The target is an ABM domain-containing protein from Alphaproteobacteria.

Target sequence: MARVQSIARFKIHPGKTEEFKRLSANCMALAKANDTGTIRYDIFMNDDETEALVYEEFESSEAALIHFGNMGENAAAIFNIVDMEGETWGEPTGEHRKSLEEHGVKGLKPFMRFSE

Starting antibody Fv, numbered sequentially along each chain: VH: EVQLVESGGGLVQPGGSLRLSCAASGYTSLIYSMNWVRQAPGKGLEWVGDIAMLSGLTNYNQNFKDRFTISRDKSKNTAYLQMNSLRAEDTAVYYCARTSLDIFFGKLEFYWGQGTLVTVSS VL: DIQMTQSPSSLSASVGDRVTITCRASESLSNNGVTILNWFQQKPGKAPKLLIYSASKLKSGVPSRFSGSGSGTDFTLTISSLQPEDFATYYCHQRSNSFQAFGQGTKVEIK

Predicted structure:
């Protein structure tokens, strides 16, 4: 199965940082409890906590879809309080690829890797 | 265009068991949850539980968790409700309902089947 | 678990009336992560239909006389000018933290 990696950059709407943190904690708890095939799910913030970067890595497109489903409404609520720019690296397949295209998520395919 | 077809309802004696099925006809995607919701005669809607069709993750109304089990068969795009130790108060129309959420746009789809009647009576 | 209480349990109204139905959650829906508050219409012998989702978003194909509002614990469904086809039972519904609940319903009858 082809691994996929993704990054999402969030600009948090003014006054929404504490809500973003709470919703992110909910997403993380749901992912830890219920995900299968998630290799990495890391969230980083800048010093003044106005921006966040989410890094995700999955064993497969199916694992990514399971992850999004598990976060569900908590992820949807995050998208209401941020401006988001995202991209996916790898070769997403099936309904995962179609969803990325429908939502304008930039896709980059592998060219050269330092490690296998 | 997507149709939900419930089946398996009928008459059953108290203490008995029954398995309901809900097939998502004309829909090949598994990116949704299937809900079971019941309605006793003259009463309101009561959520029984749900299942995420892709992962198999289930959630239950605690009132039913001891006696009811939700499962699915991905190859048939079908969800099941197994009901055990049935009581007269379980008499109801049982609906299945498909939900899907586009997390990027926050768009919800929530579509119901026509229901199947379960009657628990001596 | 969050309880949903609708008011009134029933009402009688004439065609053209403005109708307001309220739904109160036992806890703030925004404090439990996600504000998914939906409104359904059910006619006798039929399955329910989604009218409003996310408290205020009108489902495609639903007439614009239906509107939803509210946040936190208090939510309202409004029918701005009641039509003959609107006589039905209305349910609010929430989903929060893997639990779902319906209000007890509000029956709207012709007078």

All structures and binding outcomes described here are computed rather than measured.

## Variant 1: Positions 52 and 105

The heavy-chain mutations Ala52→Asn + Phe105→Thr replace a CDR-H2 residue with no stable target contact and a CDR-H3 ring lying against target His103. The modelled interface improves, and this variant becomes the running best. Asn52 makes no stable contact either, Thr105 only grazes His103, and some neighboring packing is lost. The ring appears dispensable, but the contacts do not explain the gain.

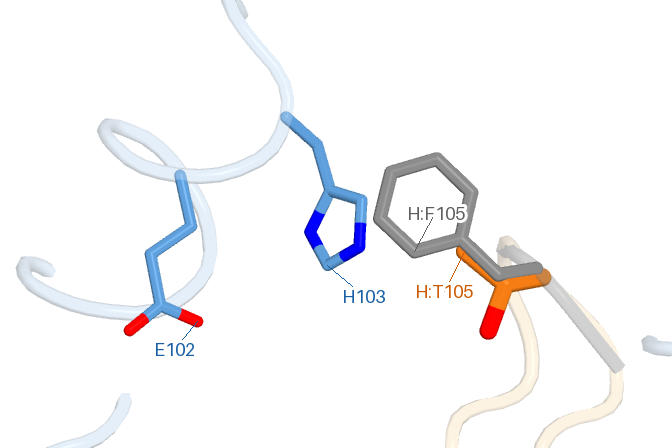
Heavy-chain Phe105→Thr near target Glu102 and His103, with the old side chain gray, the new one orange and target residues blue. Dashes in these pictures mark polar contacts in a single prediction; the description keeps to bonds found in a majority of the models.

## Variant 2: Position 36

Light-chain Ile36→Val shortens a CDR-L1 side chain resting on target Glu73. The mutation is expected to enhance affinity and is carried forward. Valine keeps the contact, while light-chain Arg95 now packs against Glu73 in addition to their salt bridge. The smaller neighbor may let this charged pair settle together.

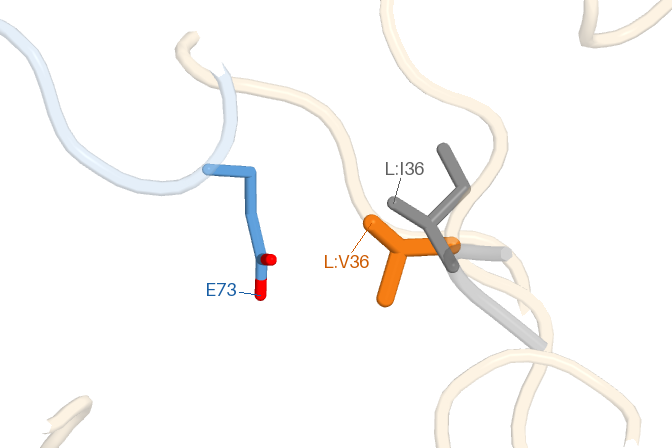
Light-chain Ile36→Val beside target Glu73.

## Variant 3: Positions 54 and 101

In heavy-chain Leu54→Phe + Leu101→Tyr, the first leucine touches target Glu62, Leu65 and Ile66, and the second Gly72 and Glu73. The result is a large predicted loss. No reliable binding pose emerges, so crowding of these helical surfaces by the rings is only a conjecture.

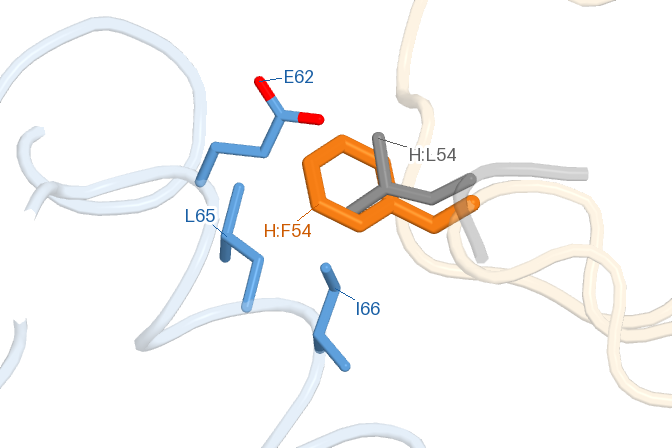
Heavy-chain Leu54→Phe with target Glu62, Leu65 and Ile66.

## Variant 4: Positions 55 and 104

Heavy-chain Ser55→Tyr + Phe104→Met alters a serine against target Ile66 and a ring against Phe79, Met84 and His103. This variant is much less likely to bind, by the model. Tyr55 adds a hydrogen bond to target Asn70, and Met104 trades Met84 for Val105. Heavy-chain Leu54 and Leu57 lose contact with target Leu65 and Asn34, respectively, suggesting that CDR-H2 is displaced.

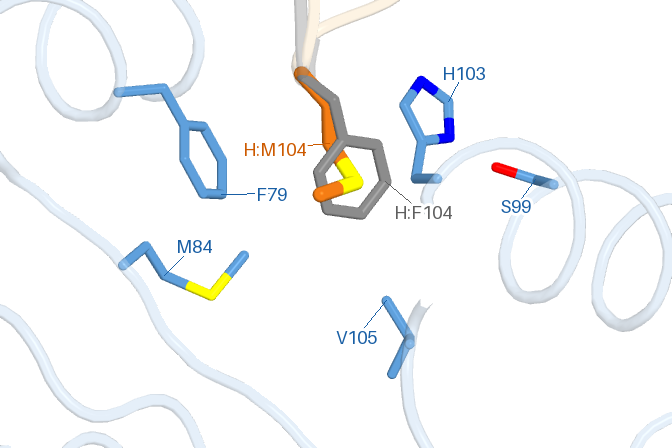
Heavy-chain Phe104→Met among target Phe79, Met84, Ser99, His103 and Val105.

## Variant 5: Positions 29 and 55

Heavy-chain Ser29→Asp + Ser55→Thr changes serines touching target Glu95 and Ile66, respectively. The pair is computed to be unfavorable. Both contacts persist, but Asp29 places a negative charge beside Glu95. Repulsion is the likely cost, although the threonine may contribute.

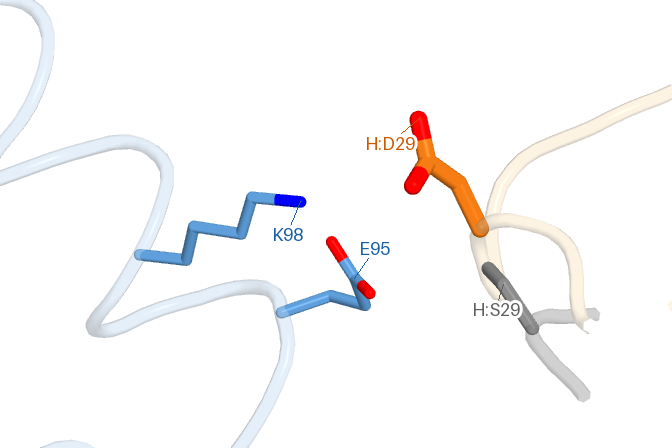
Heavy-chain Ser29→Asp near target Glu95 and Lys98.

## Variant 6: Positions 31, 101 and 95

Heavy-chain Ile31→His + Leu101→Phe accompanies light-chain Arg95→His. Ile31 rests on target Leu65 and Glu95, Leu101 on Gly72 and Glu73, and Arg95 pairs with Glu73. The modelled interface deteriorates sharply. Phe101 extends to Ala76, but His31 leaves Glu95 and His95 scarcely reaches Glu73. Histidine is short and mostly neutral, and the broken salt bridge probably accounts for part of the loss.

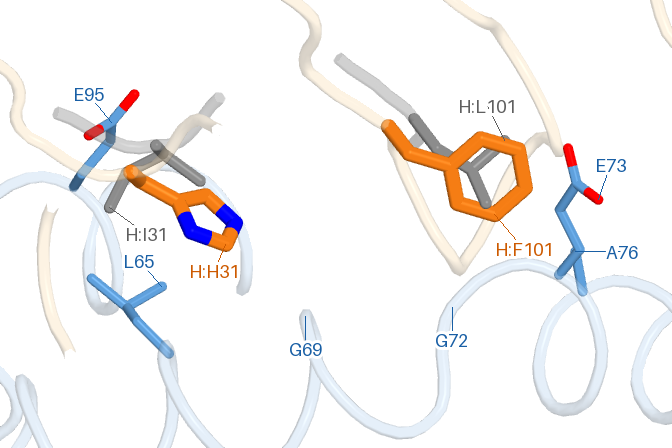
Heavy-chain Leu101→Phe + Ile31→His with target Leu65, Gly69, Gly72, Glu73, Ala76 and Glu95.

## Variant 7: Position 30

Heavy-chain Leu30→Pro changes a CDR-H1 residue without a stable target contact. Predicted binding is essentially unchanged, and the running best stands. Proline meets target Leu65, Glu95 and Ser99, and heavy-chain Ile31 gains Phe68, but Ser29 and Ile31 of that loop both leave Glu95. The exchanges seem to cancel.

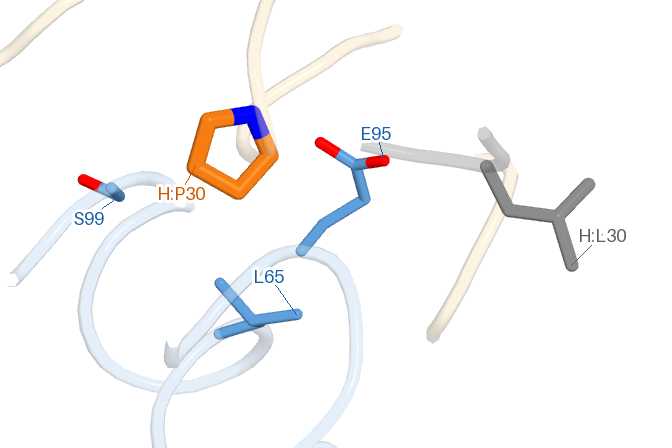
Heavy-chain Leu30→Pro near target Leu65, Glu95 and Ser99, with the old binder superposed on the new pose.

## Variant 8: Positions 31 and 55

Heavy-chain Ile31→Tyr + Ser55→Tyr enlarges the residue on target Leu65 and Glu95 and the one on Ile66. Together they are expected to reduce affinity greatly. Tyr31 exchanges Glu95 for Gly69, and Tyr55 hydrogen-bonds to target Thr36. Contacts disappear elsewhere in each heavy-chain CDR, as though the added bulk disturbs their seating.

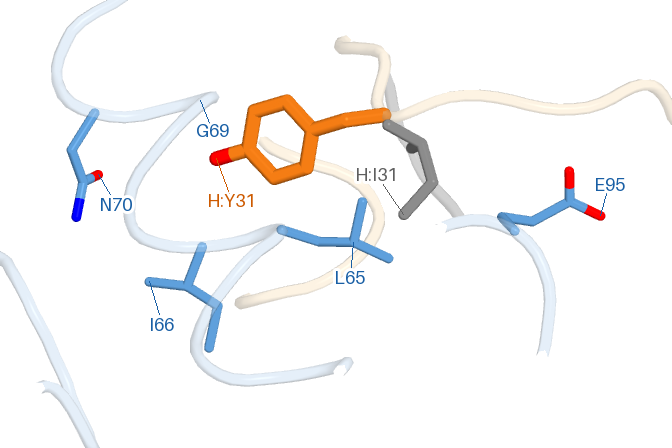
Heavy-chain Ile31→Tyr with target Leu65, Ile66, Gly69, Asn70 and Glu95.

## Variant 9: Position 34

Heavy-chain Met34→Ile replaces a CDR-H1 residue that has no lasting contact with the target. The mutation is computed to be neutral and is not kept. Isoleucine also stays clear of the target, consistent with a tolerated hydrophobic swap outside the interface.

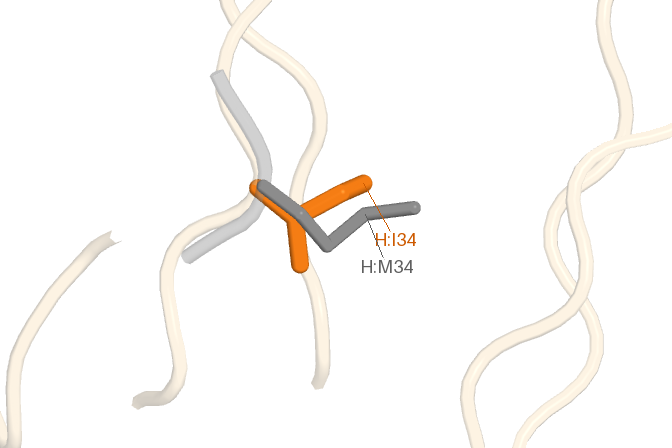
Heavy-chain Met34→Ile, with no target residue near enough to draw.

## Variant 10: Positions 31, 104 and 34

Heavy-chain Ile31→Arg + Phe104→Leu joins light-chain Val34→Ile. Ile31 touches target Leu65 and Glu95, Phe104 touches Phe79, Met84 and His103, and Val34 touches Glu73 and Asn74. A predicted loss follows. Ile34 adds Leu23 and Ala77, but Arg31 forms no salt bridge with Glu95, and Leu104 loses Met84. The missing ring may outweigh the extra light-chain packing.

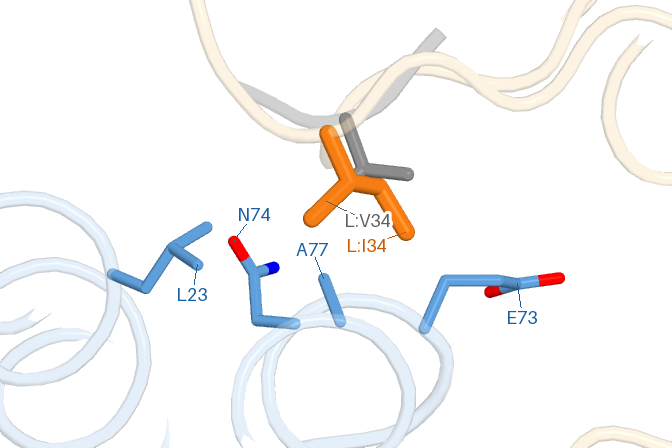
Light-chain Val34→Ile with target Leu23, Glu73, Asn74 and Ala77.

## Variant 11: Positions 106 and 95

Heavy-chain Gly106→Met + light-chain Arg95→Trp replaces a glycine brushing target Ala76 and the arginine paired with Glu73. The combination is computed to be strongly unfavorable. Met106 packs against Ala76, and light-chain Asn32 finds new partners, but the salt bridge is gone and heavy-chain Leu101 leaves Gly72 and Glu73. Either bulky residue could be shifting CDR-H3.

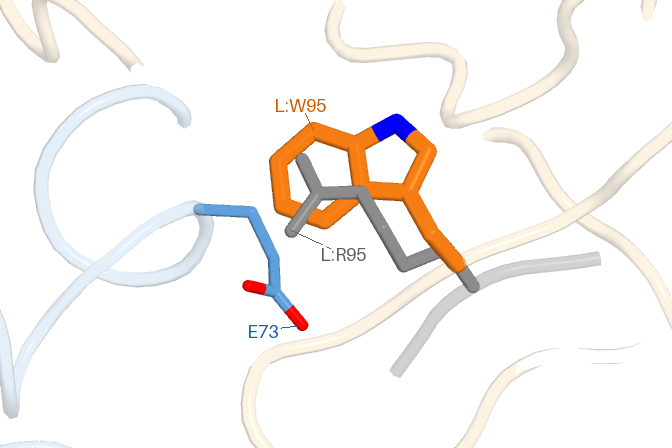
Light-chain Arg95→Trp beside target Glu73.

## Variant 12: Positions 54, 104 and 97

Heavy-chain Leu54→Phe + Phe104→Ile comes with light-chain Asn97→Arg. Leu54 lies on target Glu62, Leu65 and Ile66, and Phe104 on Phe79, Met84 and His103. Asn97 touches target Leu30 and hydrogen-bonds to the Asn70 backbone. By the model, binding becomes far less likely. Phe54 retains the leucine's partners, whereas Ile104 loses Met84 and Arg97 loses the hydrogen bond, either of which may matter.

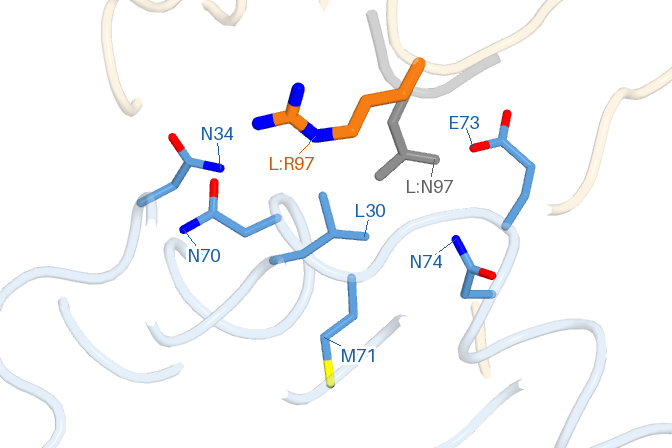
Light-chain Asn97→Arg with target Leu30, Asn34, Asn70, Met71, Glu73 and Asn74.

## Variant 13: Positions 31, 35 and 37

Heavy-chain Ile31→Val is combined with light-chain Thr35→Val + Leu37→Tyr. Only Ile31 has stable target contacts, with Leu65 and Glu95. The outcome is a predicted gain, and all these mutations enter the running best. Val31 keeps both partners, heavy-chain Ser29 gains a hydrogen bond to Glu95, and light-chain Asn97 loses its bond to Asn70. The Ser29 bond also appears in unfavorable variants 6 and 10, so it cannot ensure a gain. The new light-chain residues remain off the target and might help by shaping CDR-L1.

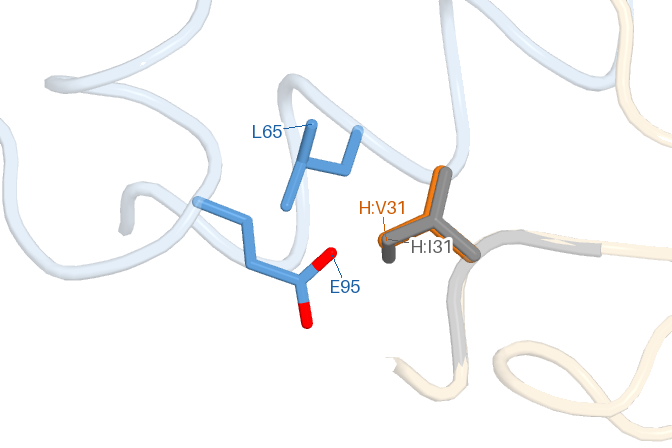
Heavy-chain Ile31→Val with target Leu65 and Glu95.

## Variant 14: Positions 103 and 97

Heavy-chain Ile103→Leu + light-chain Asn97→Lys changes an isoleucine set among target Phe68, Gly72, Ala75 and Phe79 and an asparagine touching Leu30. The modelled interface deteriorates. Both replacements keep their partners, although the bond from heavy-chain Ser29 to Glu95 disappears. The contacts leave the cause unclear.

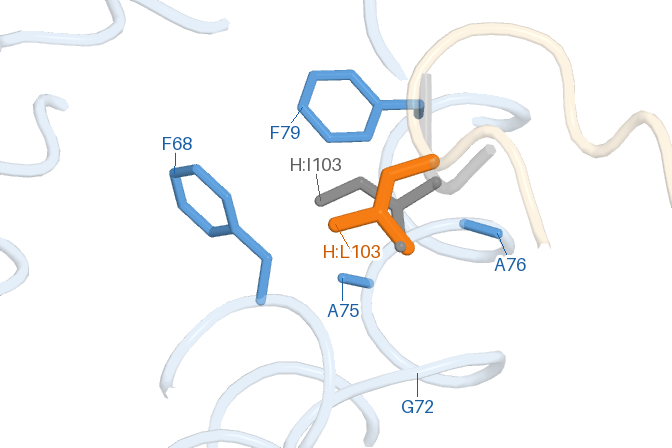
Heavy-chain Ile103→Leu among target Phe68, Gly72, Ala75, Ala76 and Phe79.

## Variant 15: Positions 55, 101 and 95

Heavy-chain Ser55→Leu + Leu101→Arg is paired with light-chain Arg95→Lys. The original residues meet target Ile66, the Gly72–Glu73 stretch and Glu73, respectively. Affinity is expected to fall steeply. The model cannot place this antibody reliably, so no mutation can be singled out, but offering Glu73 more positive charge appears insufficient.

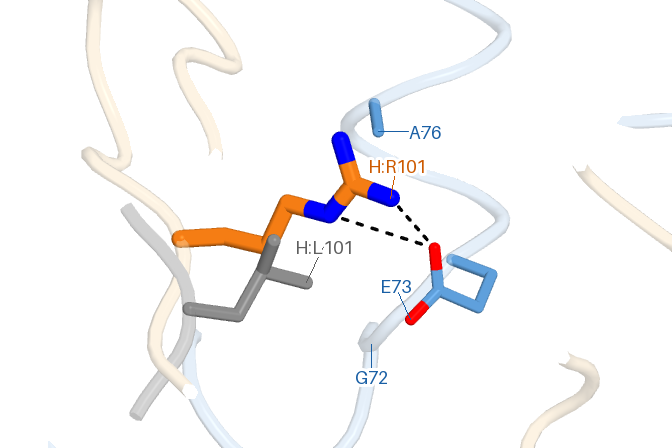
Heavy-chain Leu101→Arg with target Gly72, Glu73 and Ala76.

## Variant 16: Positions 55 and 95

Heavy-chain Ser55→Tyr + light-chain Arg95→His alters the serine on target Ile66 and the salt-bridge partner of Glu73. These mutations bring a predicted loss. Tyr55 stays on Ile66, but His95 has no stable contact. New hydrogen bonds from light-chain Asn32 and Asn97 apparently fail to compensate for the lost charge pair.

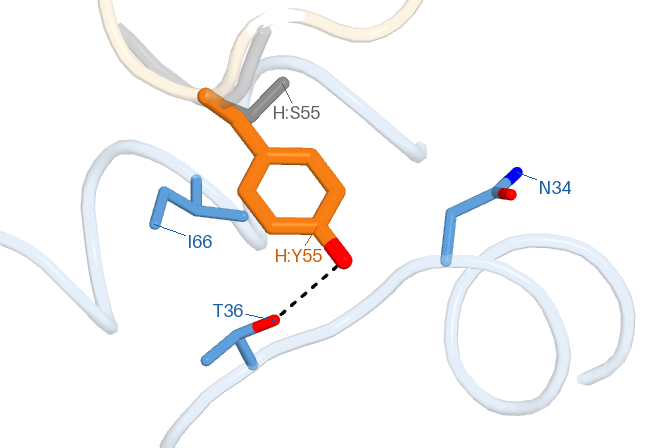
Heavy-chain Ser55→Tyr near target Asn34, Thr36 and Ile66.

## Variant 17: Positions 29, 101 and 104

Heavy-chain Ser29→Ala + Leu101→Ile + Phe104→Met changes the hydroxyl bonded to target Glu95, the leucine on Gly72 and Glu73, and the ring on Phe79, Met84 and His103. This variant is less likely to bind, by the model. Ala29 leaves Glu95, Ile101 loses Gly72, Met104 again trades Met84 for Val105, and heavy-chain Ile103 leaves Phe79. Several small losses probably accumulate.

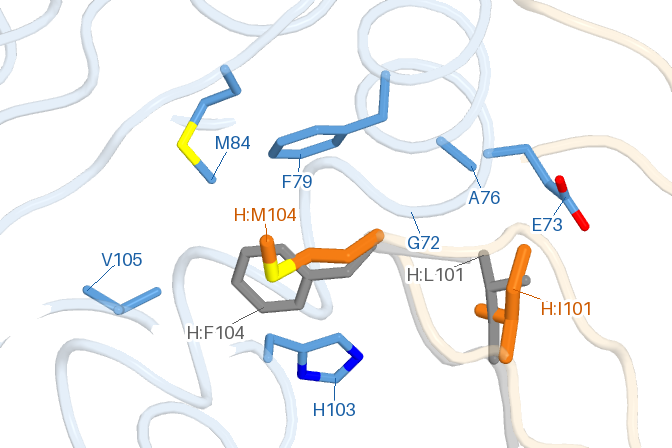
Heavy-chain Phe104→Met + Leu101→Ile with target Gly72, Glu73, Ala76, Phe79, Met84, His103 and Val105.

## What the predictions favor

The best design overall is variant 13, carrying heavy-chain Ile31→Val + Ala52→Asn + Phe105→Thr and light-chain Thr35→Val + Ile36→Val + Leu37→Tyr. Its interface is modelled with confidence, and it is predicted to bind far better than the starting antibody.

Final sequence: VH: EVQLVESGGGLVQPGGSLRLSCAASGYTSLVYSMNWVRQAPGKGLEWVGDINMLSGLTNYNQNFKDRFTISRDKSKNTAYLQMNSLRAEDTAVYYCARTSLDIFTGKLEFYWGQGTLVTVSS VL: DIQMTQSPSSLSASVGDRVTITCRASESLSNNGVVVYNWFQQKPGKAPKLLIYSASKLKSGVPSRFSGSGSGTDFTLTISSLQPEDFATYYCHQRSNSFQAFGQGTKVEIK

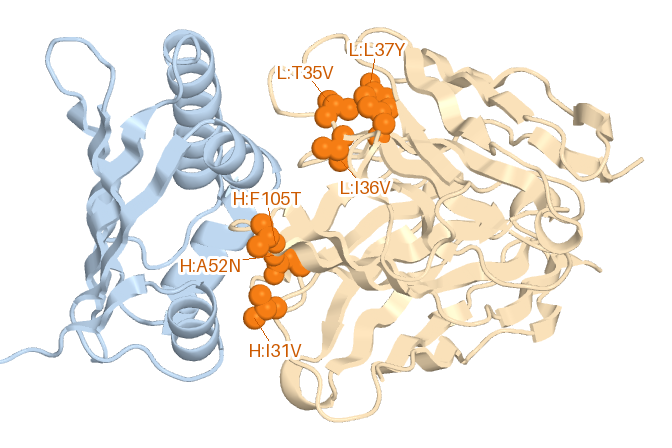
The final complex, with the target pale blue, the antibody pale orange and side chains that differ from the start as orange spheres.

On the heavy chain, the predictions favor a hydrophobic CDR-H3: Leu101 over target Gly72 and Glu73, Ile103 against Phe68 and Phe79, and an aromatic Phe104 reaching Met84, with Asp102 hydrogen-bonded to target His103. The helix bearing Glu62, Leu65 and Ile66 suits compact residues, namely Val31, Leu54 and Ser55, while framework Lys74 pairs with Glu62. Ser29 offers target Glu95 an uncharged hydrogen-bond donor.

On the light chain, they favor Arg95 paired with target Glu73 and flanked by the small Val34 and Val36, with Asn97 against target Leu30.

The mutations to avoid are added bulk at heavy-chain positions 31, 54 and 55, an acid near target Glu95, and replacement of heavy-chain Leu101, heavy-chain Phe104 or light-chain Arg95. Each occurs only alongside other mutations, so these are patterns rather than isolated effects. Throughout, the model tends to reward preserving existing contacts over reaching for new ones with larger side chains.